# Fitting an antibody to a YCII-related domain

How does an antibody grip a surface that mixes charged and polar helical side chains with hydrophobic strand residues? Covering hydrophobic groups usually pays, but polar groups stripped of water need new partners. That is the problem posed by this site on a YCII-related domain-containing protein from Actinomycetes.

Target: MKYLLTINMHQGLWDGLSEEEHNSVYAAHERFLAATTESGEFICTKAFDSPAASHTVRIREDATEVATGLASDSETFLCGYYLVECASIDRAIELAALVPEARHTAVEVRPIIHEQGKE

Starting antibody Fv: VH: EVQLLESGGGLVQPGGSLRLSCAASGFTRDLPALAWVRQAPGKGLEWVSRIYTTVDDSHYADSVKGRFTISRDNSKNTLYLQMNSLRAEDTAVYYCAGIDRKLNPIPQPFPQYYFAHWGQGTLVTVSS VL: DIQMTQSPSSLSASVGDRVTITCRASQSIYDLLAWYQQKPGKAPKLLIYKASTLHTGVPSRFSGSGSGTEFSLTISGLQPDDFATYYCQQANQVPPTFGQGTKVEIK

All complexes here are modeled, and all binding outcomes are predicted rather than measured. H: and L: mark the antibody's heavy and light chains, each numbered sequentially; unprefixed residues belong to the target. Each candidate is built on, and compared with, the best design so far, called the template.

## Arginine in place of both H:Tyr52 and H:Asp57

H:Tyr52 lies against Asn23, Tyr26 and Ala27 and hydrogen-bonds to Glu30. H:Asp57 touches Ala27, near the similarly charged Glu30. Are two arginines worth trying?

Prediction: Probably not; binding is expected to fall sharply.

No reliable pose emerges, so contacts cannot explain why. Losing the ring or crowding positive charges near H:Arg50 might contribute.

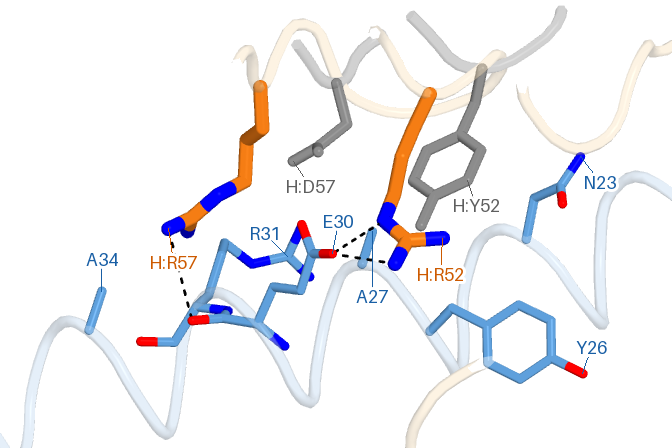
Arginine in place of H:Tyr52 and H:Asp57 near Tyr26 and Glu30, with old side chains gray, new ones orange and target residues blue. Only one of the repeated predictions is pictured each time, with dashes for its possible hydrogen bonds; the discussion ignores those that don't recur across predictions.

## Serine in place of H:Val55, isoleucine in place of H:Gln108, tryptophan in place of H:Pro109

H:Val55 touches Asn23, H:Gln108 grazes Trp14, Tyr26 and Ala47, and H:Pro109 meets His29. Does this candidate improve on the template?

Prediction: No, it is a step backward.

H:Ile108 meets Ala47 and H:Trp109 reaches strand residues including Ile7 and Cys79, but H:Ser55 disengages and H:Pro105 loses its bond to Gln11. The bulky indole may displace the loop.

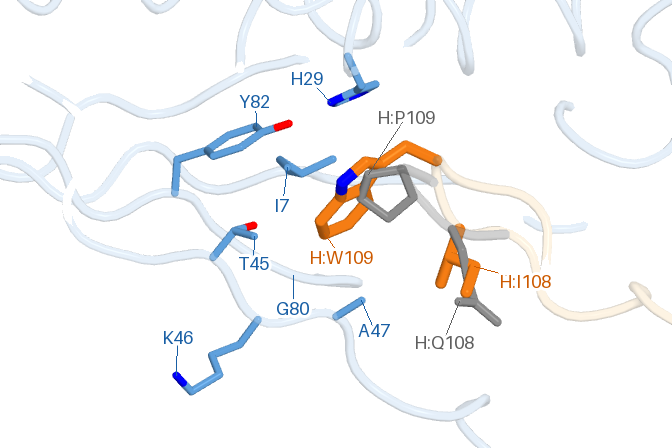
Tryptophan in place of H:Pro109 and isoleucine in place of H:Gln108, near Ile7, His29 and Ala47.

## Phenylalanine in place of H:Tyr52 and H:Pro107, threonine in place of H:Pro105

H:Tyr52 bonds to Glu30, the H:Pro105 backbone bonds to Gln11, and H:Pro107 touches Met9, Gln11 and Trp14. Do these substitutions hurt binding?

Prediction: No, they help, and this becomes the template.

H:Phe52 keeps its packing without the Glu30 bond, and H:Thr105 keeps the backbone bond. H:Phe107 adds Ile7, Cys79 and Glu101 contacts. Its broader hydrophobic coverage is a plausible contributor, though no substitution is isolated.

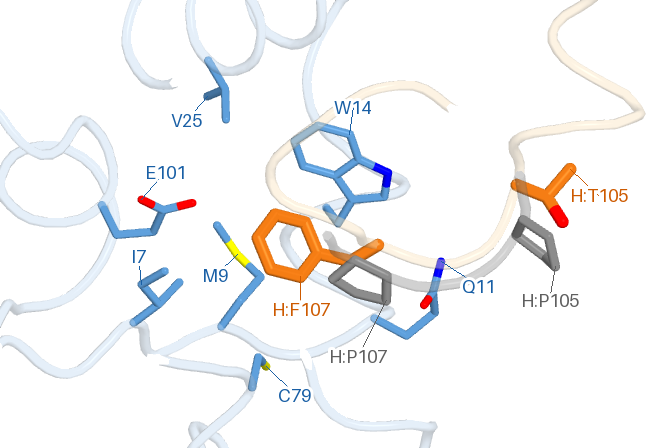
Phenylalanine in place of H:Pro107 and threonine in place of H:Pro105, near Met9, Gln11 and Trp14.

## Proline in place of H:Asp57, tyrosine in place of H:Phe110, histidine in place of L:Tyr30

H:Asp57 now forms a salt bridge with Arg31. H:Phe110 rests on His29, Glu30 and Leu33, while L:Tyr30 brushes Lys46. Does binding get worse or better?

Prediction: Worse, most likely.

H:Tyr110 hydrogen-bonds to Tyr82 and the His29 backbone but leaves Leu33. H:Pro57 forfeits the salt bridge, and L:His30 makes no lasting contact. The new bonds apparently cannot repay the losses.

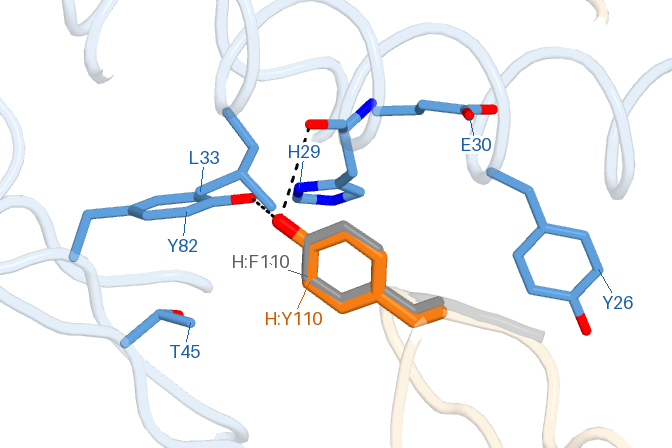
Tyrosine in place of H:Phe110, near His29, Leu33 and Tyr82.

## Leucine in place of both H:Pro32 and H:Pro109

H:Pro32, in CDR-H1, bonds to Asn23 through its backbone. H:Pro109, in CDR-H3, touches Ile7 and His29. In what direction, if any, does binding move?

Prediction: Upward. Both leucines join the template.

H:Leu32 keeps the bond and adds Tyr26, while H:Leu109 extends to Ala47 and Cys79. Longer hydrophobic side chains may fill space that proline leaves open.

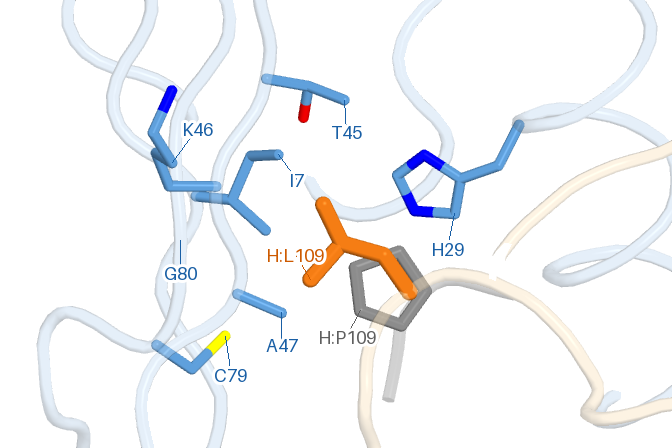
Leucine in place of H:Pro109, near Ile7, His29, Ala47 and Cys79.

## Asparagine in place of H:Phe110, serine in place of H:Pro111

H:Phe110 spans His29, Glu30, Leu33, Thr45 and Tyr82, and H:Pro111 sits against Tyr26. What does this pair do to affinity?

Prediction: Lowers it substantially.

H:Asn110 retains only Glu30, and H:Ser111 loses hold of the target. Small polar groups probably leave too much hydrophobic surface uncovered.

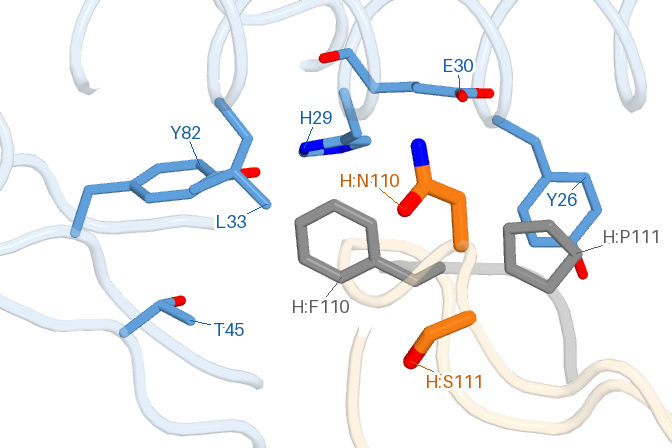
Asparagine in place of H:Phe110 and serine in place of H:Pro111, near Tyr26, His29 and Leu33.

## Glycine in place of H:Ala33, leucine in place of H:Asp57

H:Ala33 has no consistent target contact, while H:Asp57 touches Ala27 and pairs with Arg31. Is this change worth making?

Prediction: Not for binding; little change is expected, so the template stays.

H:Gly33 remains uninvolved, and H:Leu57 lies along Ala27, Glu30 and Arg31. The new packing may offset lost salt bridges, including that between H:Arg101 and Glu19.

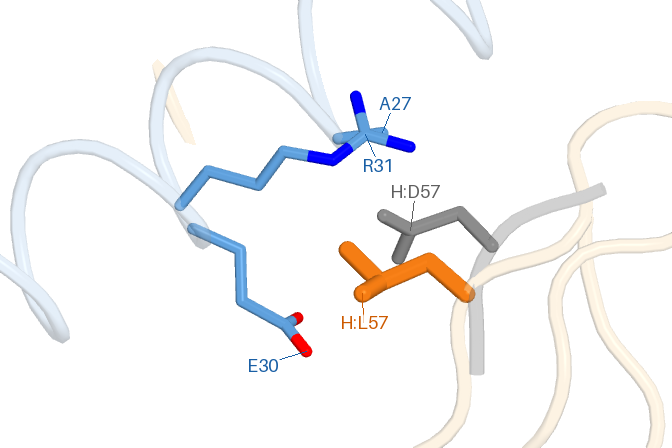
Leucine in place of H:Asp57, near Ala27, Glu30 and Arg31.

## Leucine in place of H:Asp57, proline in place of H:Ile106

H:Asp57 again starts against Ala27 and Arg31, and H:Ile106 only skims Gln11. Is this combination an improvement?

Prediction: Yes, and both substitutions are carried forward.

H:Leu57 covers Ala27 and Glu30, and H:Pro106 settles against Trp14. The previous candidate shares the leucine, which points toward proline, perhaps through ring packing or loop stiffening. However, the glycine there could have masked a benefit from leucine.

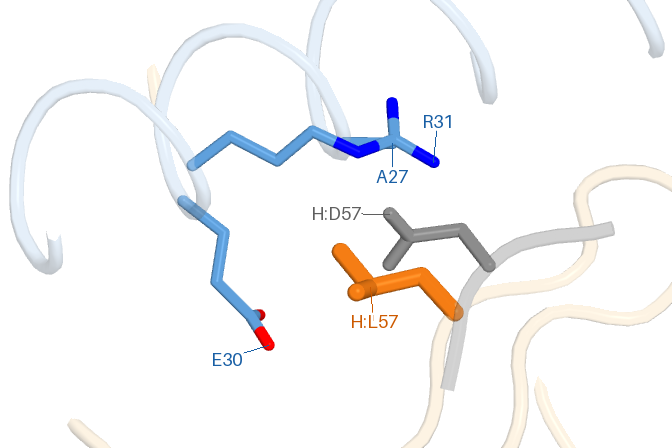
Leucine in place of H:Asp57, beside Ala27, Glu30 and Arg31.

## Tyrosine in place of both H:Leu57 and H:Phe110

H:Leu57 contacts Ala27 and Glu30, and H:Phe110 contacts His29 and Leu33. Do the tyrosines hurt binding?

Prediction: Yes, badly.

H:Tyr57 adds Arg31, and H:Tyr110 bonds to Tyr82 and the His29 backbone. Meanwhile, H:Thr53 loses Asn23 and H:Val55 loses Ala27. Burying a hydroxyl may cost more than its bonds return, or the extra bulk may unsettle CDR-H2.

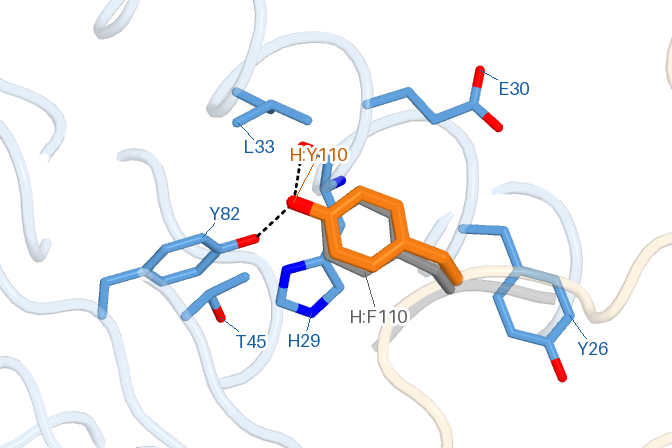
Tyrosine in place of H:Phe110, beside His29, Glu30 and Tyr82.

## Tyrosine in place of H:Asp56, glutamine in place of H:Pro111

H:Asp56 hardly reaches Arg31, and H:Pro111 leans on Tyr26. Is binding better or worse afterward?

Prediction: Most likely worse.

Both replacements keep those same contacts, which therefore explain little. Elsewhere, H:Arg101 loses its Asn23 bond and H:Phe107 leaves Pro51, so proline may help shape CDR-H3.

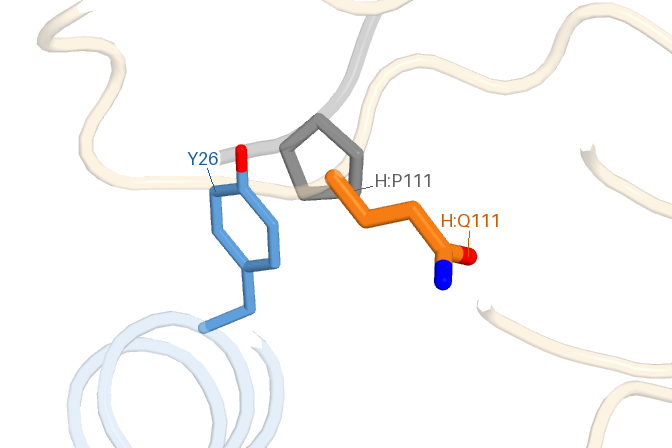
Glutamine in place of H:Pro111, beside Tyr26.

## Phenylalanine in place of H:Leu32, tryptophan in place of H:Phe110

The H:Leu32 backbone bonds to Asn23, and H:Phe110 covers His29 and Leu33. Which way, if any, does binding move?

Prediction: Steeply downward.

H:Phe32 trades the bond for Tyr26 packing, and H:Trp110 adds Glu30, Thr45 and Tyr82. Yet H:Pro106 loses Trp14, H:Leu109 loses His29, and H:Gln108 loses its bond to the Phe48 backbone. The larger rings seem to gain contact at their neighbors' expense.

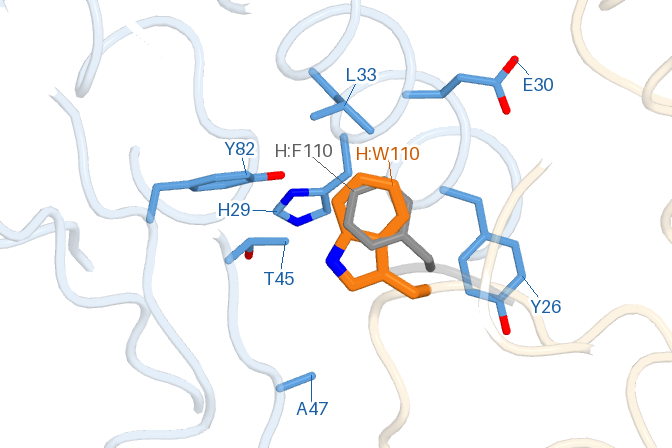
Tryptophan in place of H:Phe110, near His29, Leu33, Thr45 and Tyr82.

## Alanine in place of H:Thr105, tryptophan in place of H:Phe107

H:Thr105 grazes Asp49, while H:Phe107 nestles among Met9, Gln11, Trp14, Ser50, Pro51 and Phe77. What happens to affinity?

Prediction: It drops.

H:Ala105 merely brushes Tyr26. H:Trp107 finds no new partner and loses Gln11, and the bond from H:Gln108 to Phe48 disappears. Phenylalanine may already fill the available space.

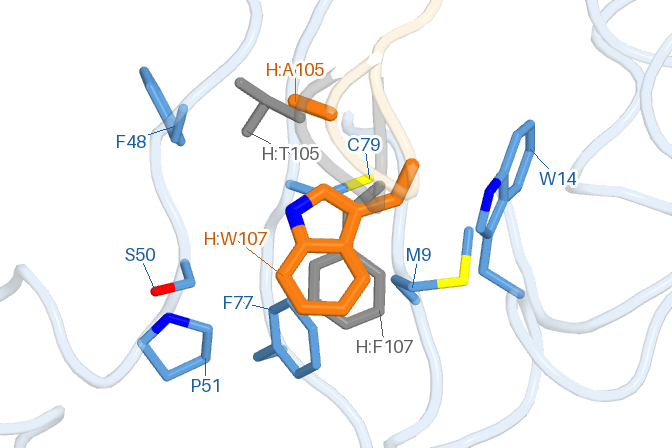
Tryptophan in place of H:Phe107 and alanine in place of H:Thr105, near Met9, Trp14 and Phe77.

## Lysine in place of H:Arg29, tyrosine in place of H:Leu109

H:Arg29 skims Glu19, and H:Leu109 touches Ile7, His29 and Tyr82. Is this pair worthwhile?

Prediction: Probably not; weaker binding is expected.

H:Lys29 stays peripheral. H:Tyr109 packs more widely and bonds to Thr45 and the Lys46 and Tyr81 backbones, but H:Pro106 leaves Trp14. As with tryptophan here, a large ring may shift the loop.

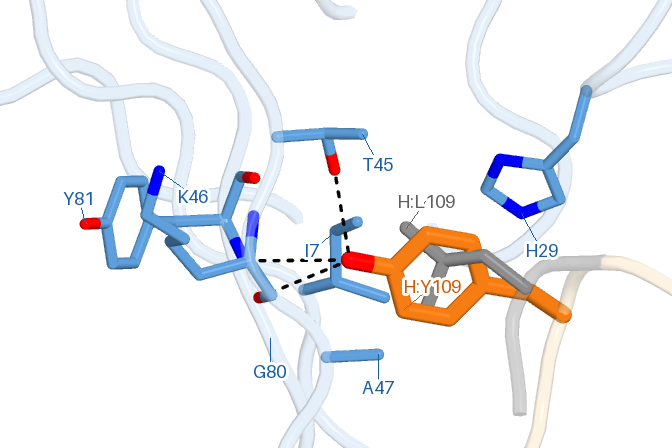
Tyrosine in place of H:Leu109, near Ile7, His29, Thr45 and Lys46.

## Lysine in place of H:Arg29, aspartate in place of H:Phe52, threonine in place of H:Pro111

H:Arg29 brushes Glu19, H:Phe52 covers Tyr26 and Ala27, and H:Pro111 also meets Tyr26. Does this candidate beat the template?

Prediction: No, it is a large step backward.

All three replacements make only glancing contact, and H:Leu32 and H:Thr53 lose their Asn23 bonds. Reduced packing, together with a new negative charge near Glu30, is a likely cause.

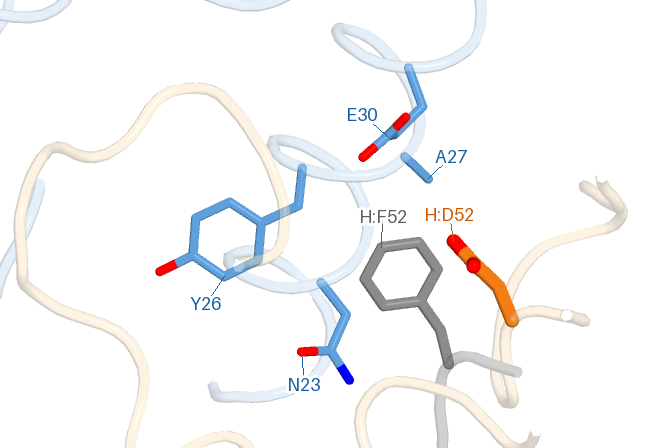
Aspartate in place of H:Phe52, near Tyr26, Ala27 and Glu30.

## Glutamate in place of H:Asp56, serine in place of H:Pro111

H:Asp56 lies just within reach of Arg31, and H:Pro111 rests on Tyr26. Does replacing them hurt binding?

Prediction: Yes, it does.

H:Glu56 stays marginal and H:Ser111 still meets Tyr26, so local contacts offer no clear explanation. H:Phe107 again loses Pro51, consistent with a structural role for H:Pro111.

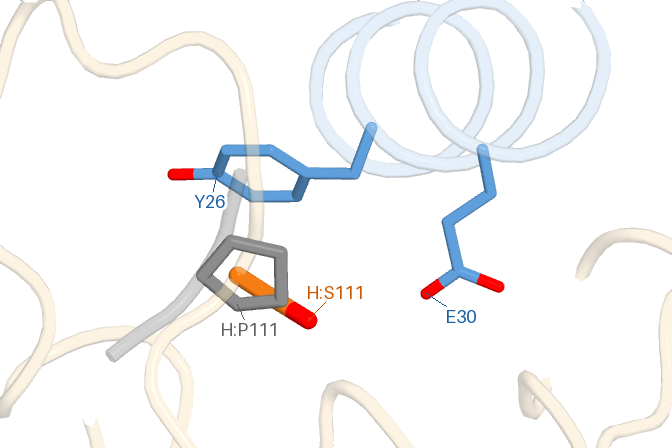
Serine in place of H:Pro111, near Tyr26 and Glu30.

## Leucine in place of H:Pro106, valine in place of H:Phe107

Both original residues touch Trp14, and H:Phe107 also reaches Met9, Gln11, Ser50, Pro51 and Phe77. Does binding get worse or better?

Prediction: Worse, in all likelihood.

H:Leu106 only grazes Trp14 and Asp49, and H:Val107 gains Cys79 but loses Ser50 and Pro51. The H:Gln108 bond to Phe48 also goes. A looser loop with a smaller anchor probably fits less snugly.

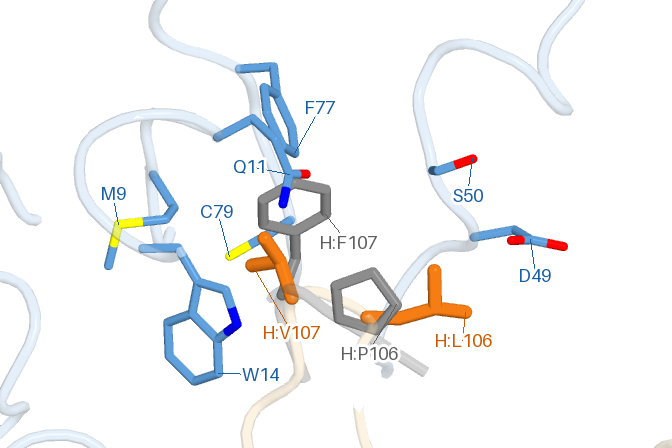
Valine in place of H:Phe107 and leucine in place of H:Pro106, near Met9, Trp14 and Phe77.

## What this target wants from a binder

The best design is the eighth candidate, predicted to bind far better than the start. It carries H:Leu32, H:Phe52, H:Leu57, H:Thr105, H:Pro106, H:Phe107 and H:Leu109.

Final sequence: VH: EVQLLESGGGLVQPGGSLRLSCAASGFTRDLLALAWVRQAPGKGLEWVSRIFTTVDLSHYADSVKGRFTISRDNSKNTLYLQMNSLRAEDTAVYYCAGIDRKLNTPFQLFPQYYFAHWGQGTLVTVSS VL: DIQMTQSPSSLSASVGDRVTITCRASQSIYDLLAWYQQKPGKAPKLLIYKASTLHTGVPSRFSGSGSGTEFSLTISGLQPDDFATYYCQQANQVPPTFGQGTKVEIK

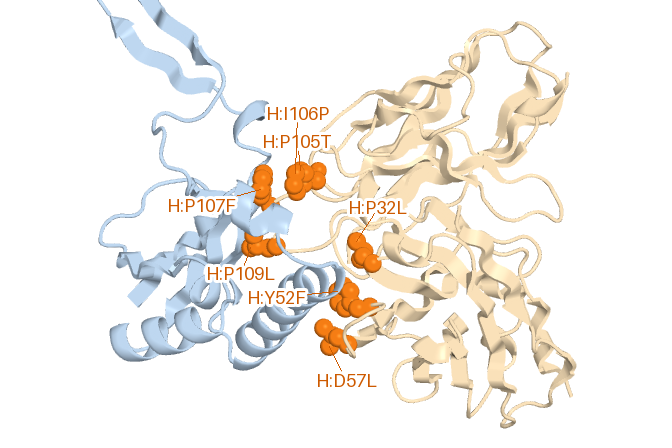
The final complex, with the target pale blue, the binder pale orange and side chains that differ from the start as orange spheres.

The predictions favor a hydrophobic, closely fitted CDR-H3: H:Pro106 against Trp14, H:Phe107 among Met9, Trp14 and Phe77, H:Leu109 by Ile7, H:Phe110 over His29 and Leu33, and H:Pro111 on Tyr26.

Along the helix, they favor nonpolar H:Phe52, H:Val55 and H:Leu57 around Ala27, bordered by polar partners. H:Arg50 and H:His59 engage Glu30, while H:Thr53, H:Thr54, H:Arg101 and the H:Leu32 backbone bond to Asn23.

Because the substitutions come in groups, individual preferences remain inferences. Still, the predictions argue against charge in place of H:Phe52, polar replacements for H:Phe110 or H:Pro111, and larger rings in place of H:Phe107, H:Leu109 or H:Phe110. They favor side chains that fill the available space while leaving their neighbors seated.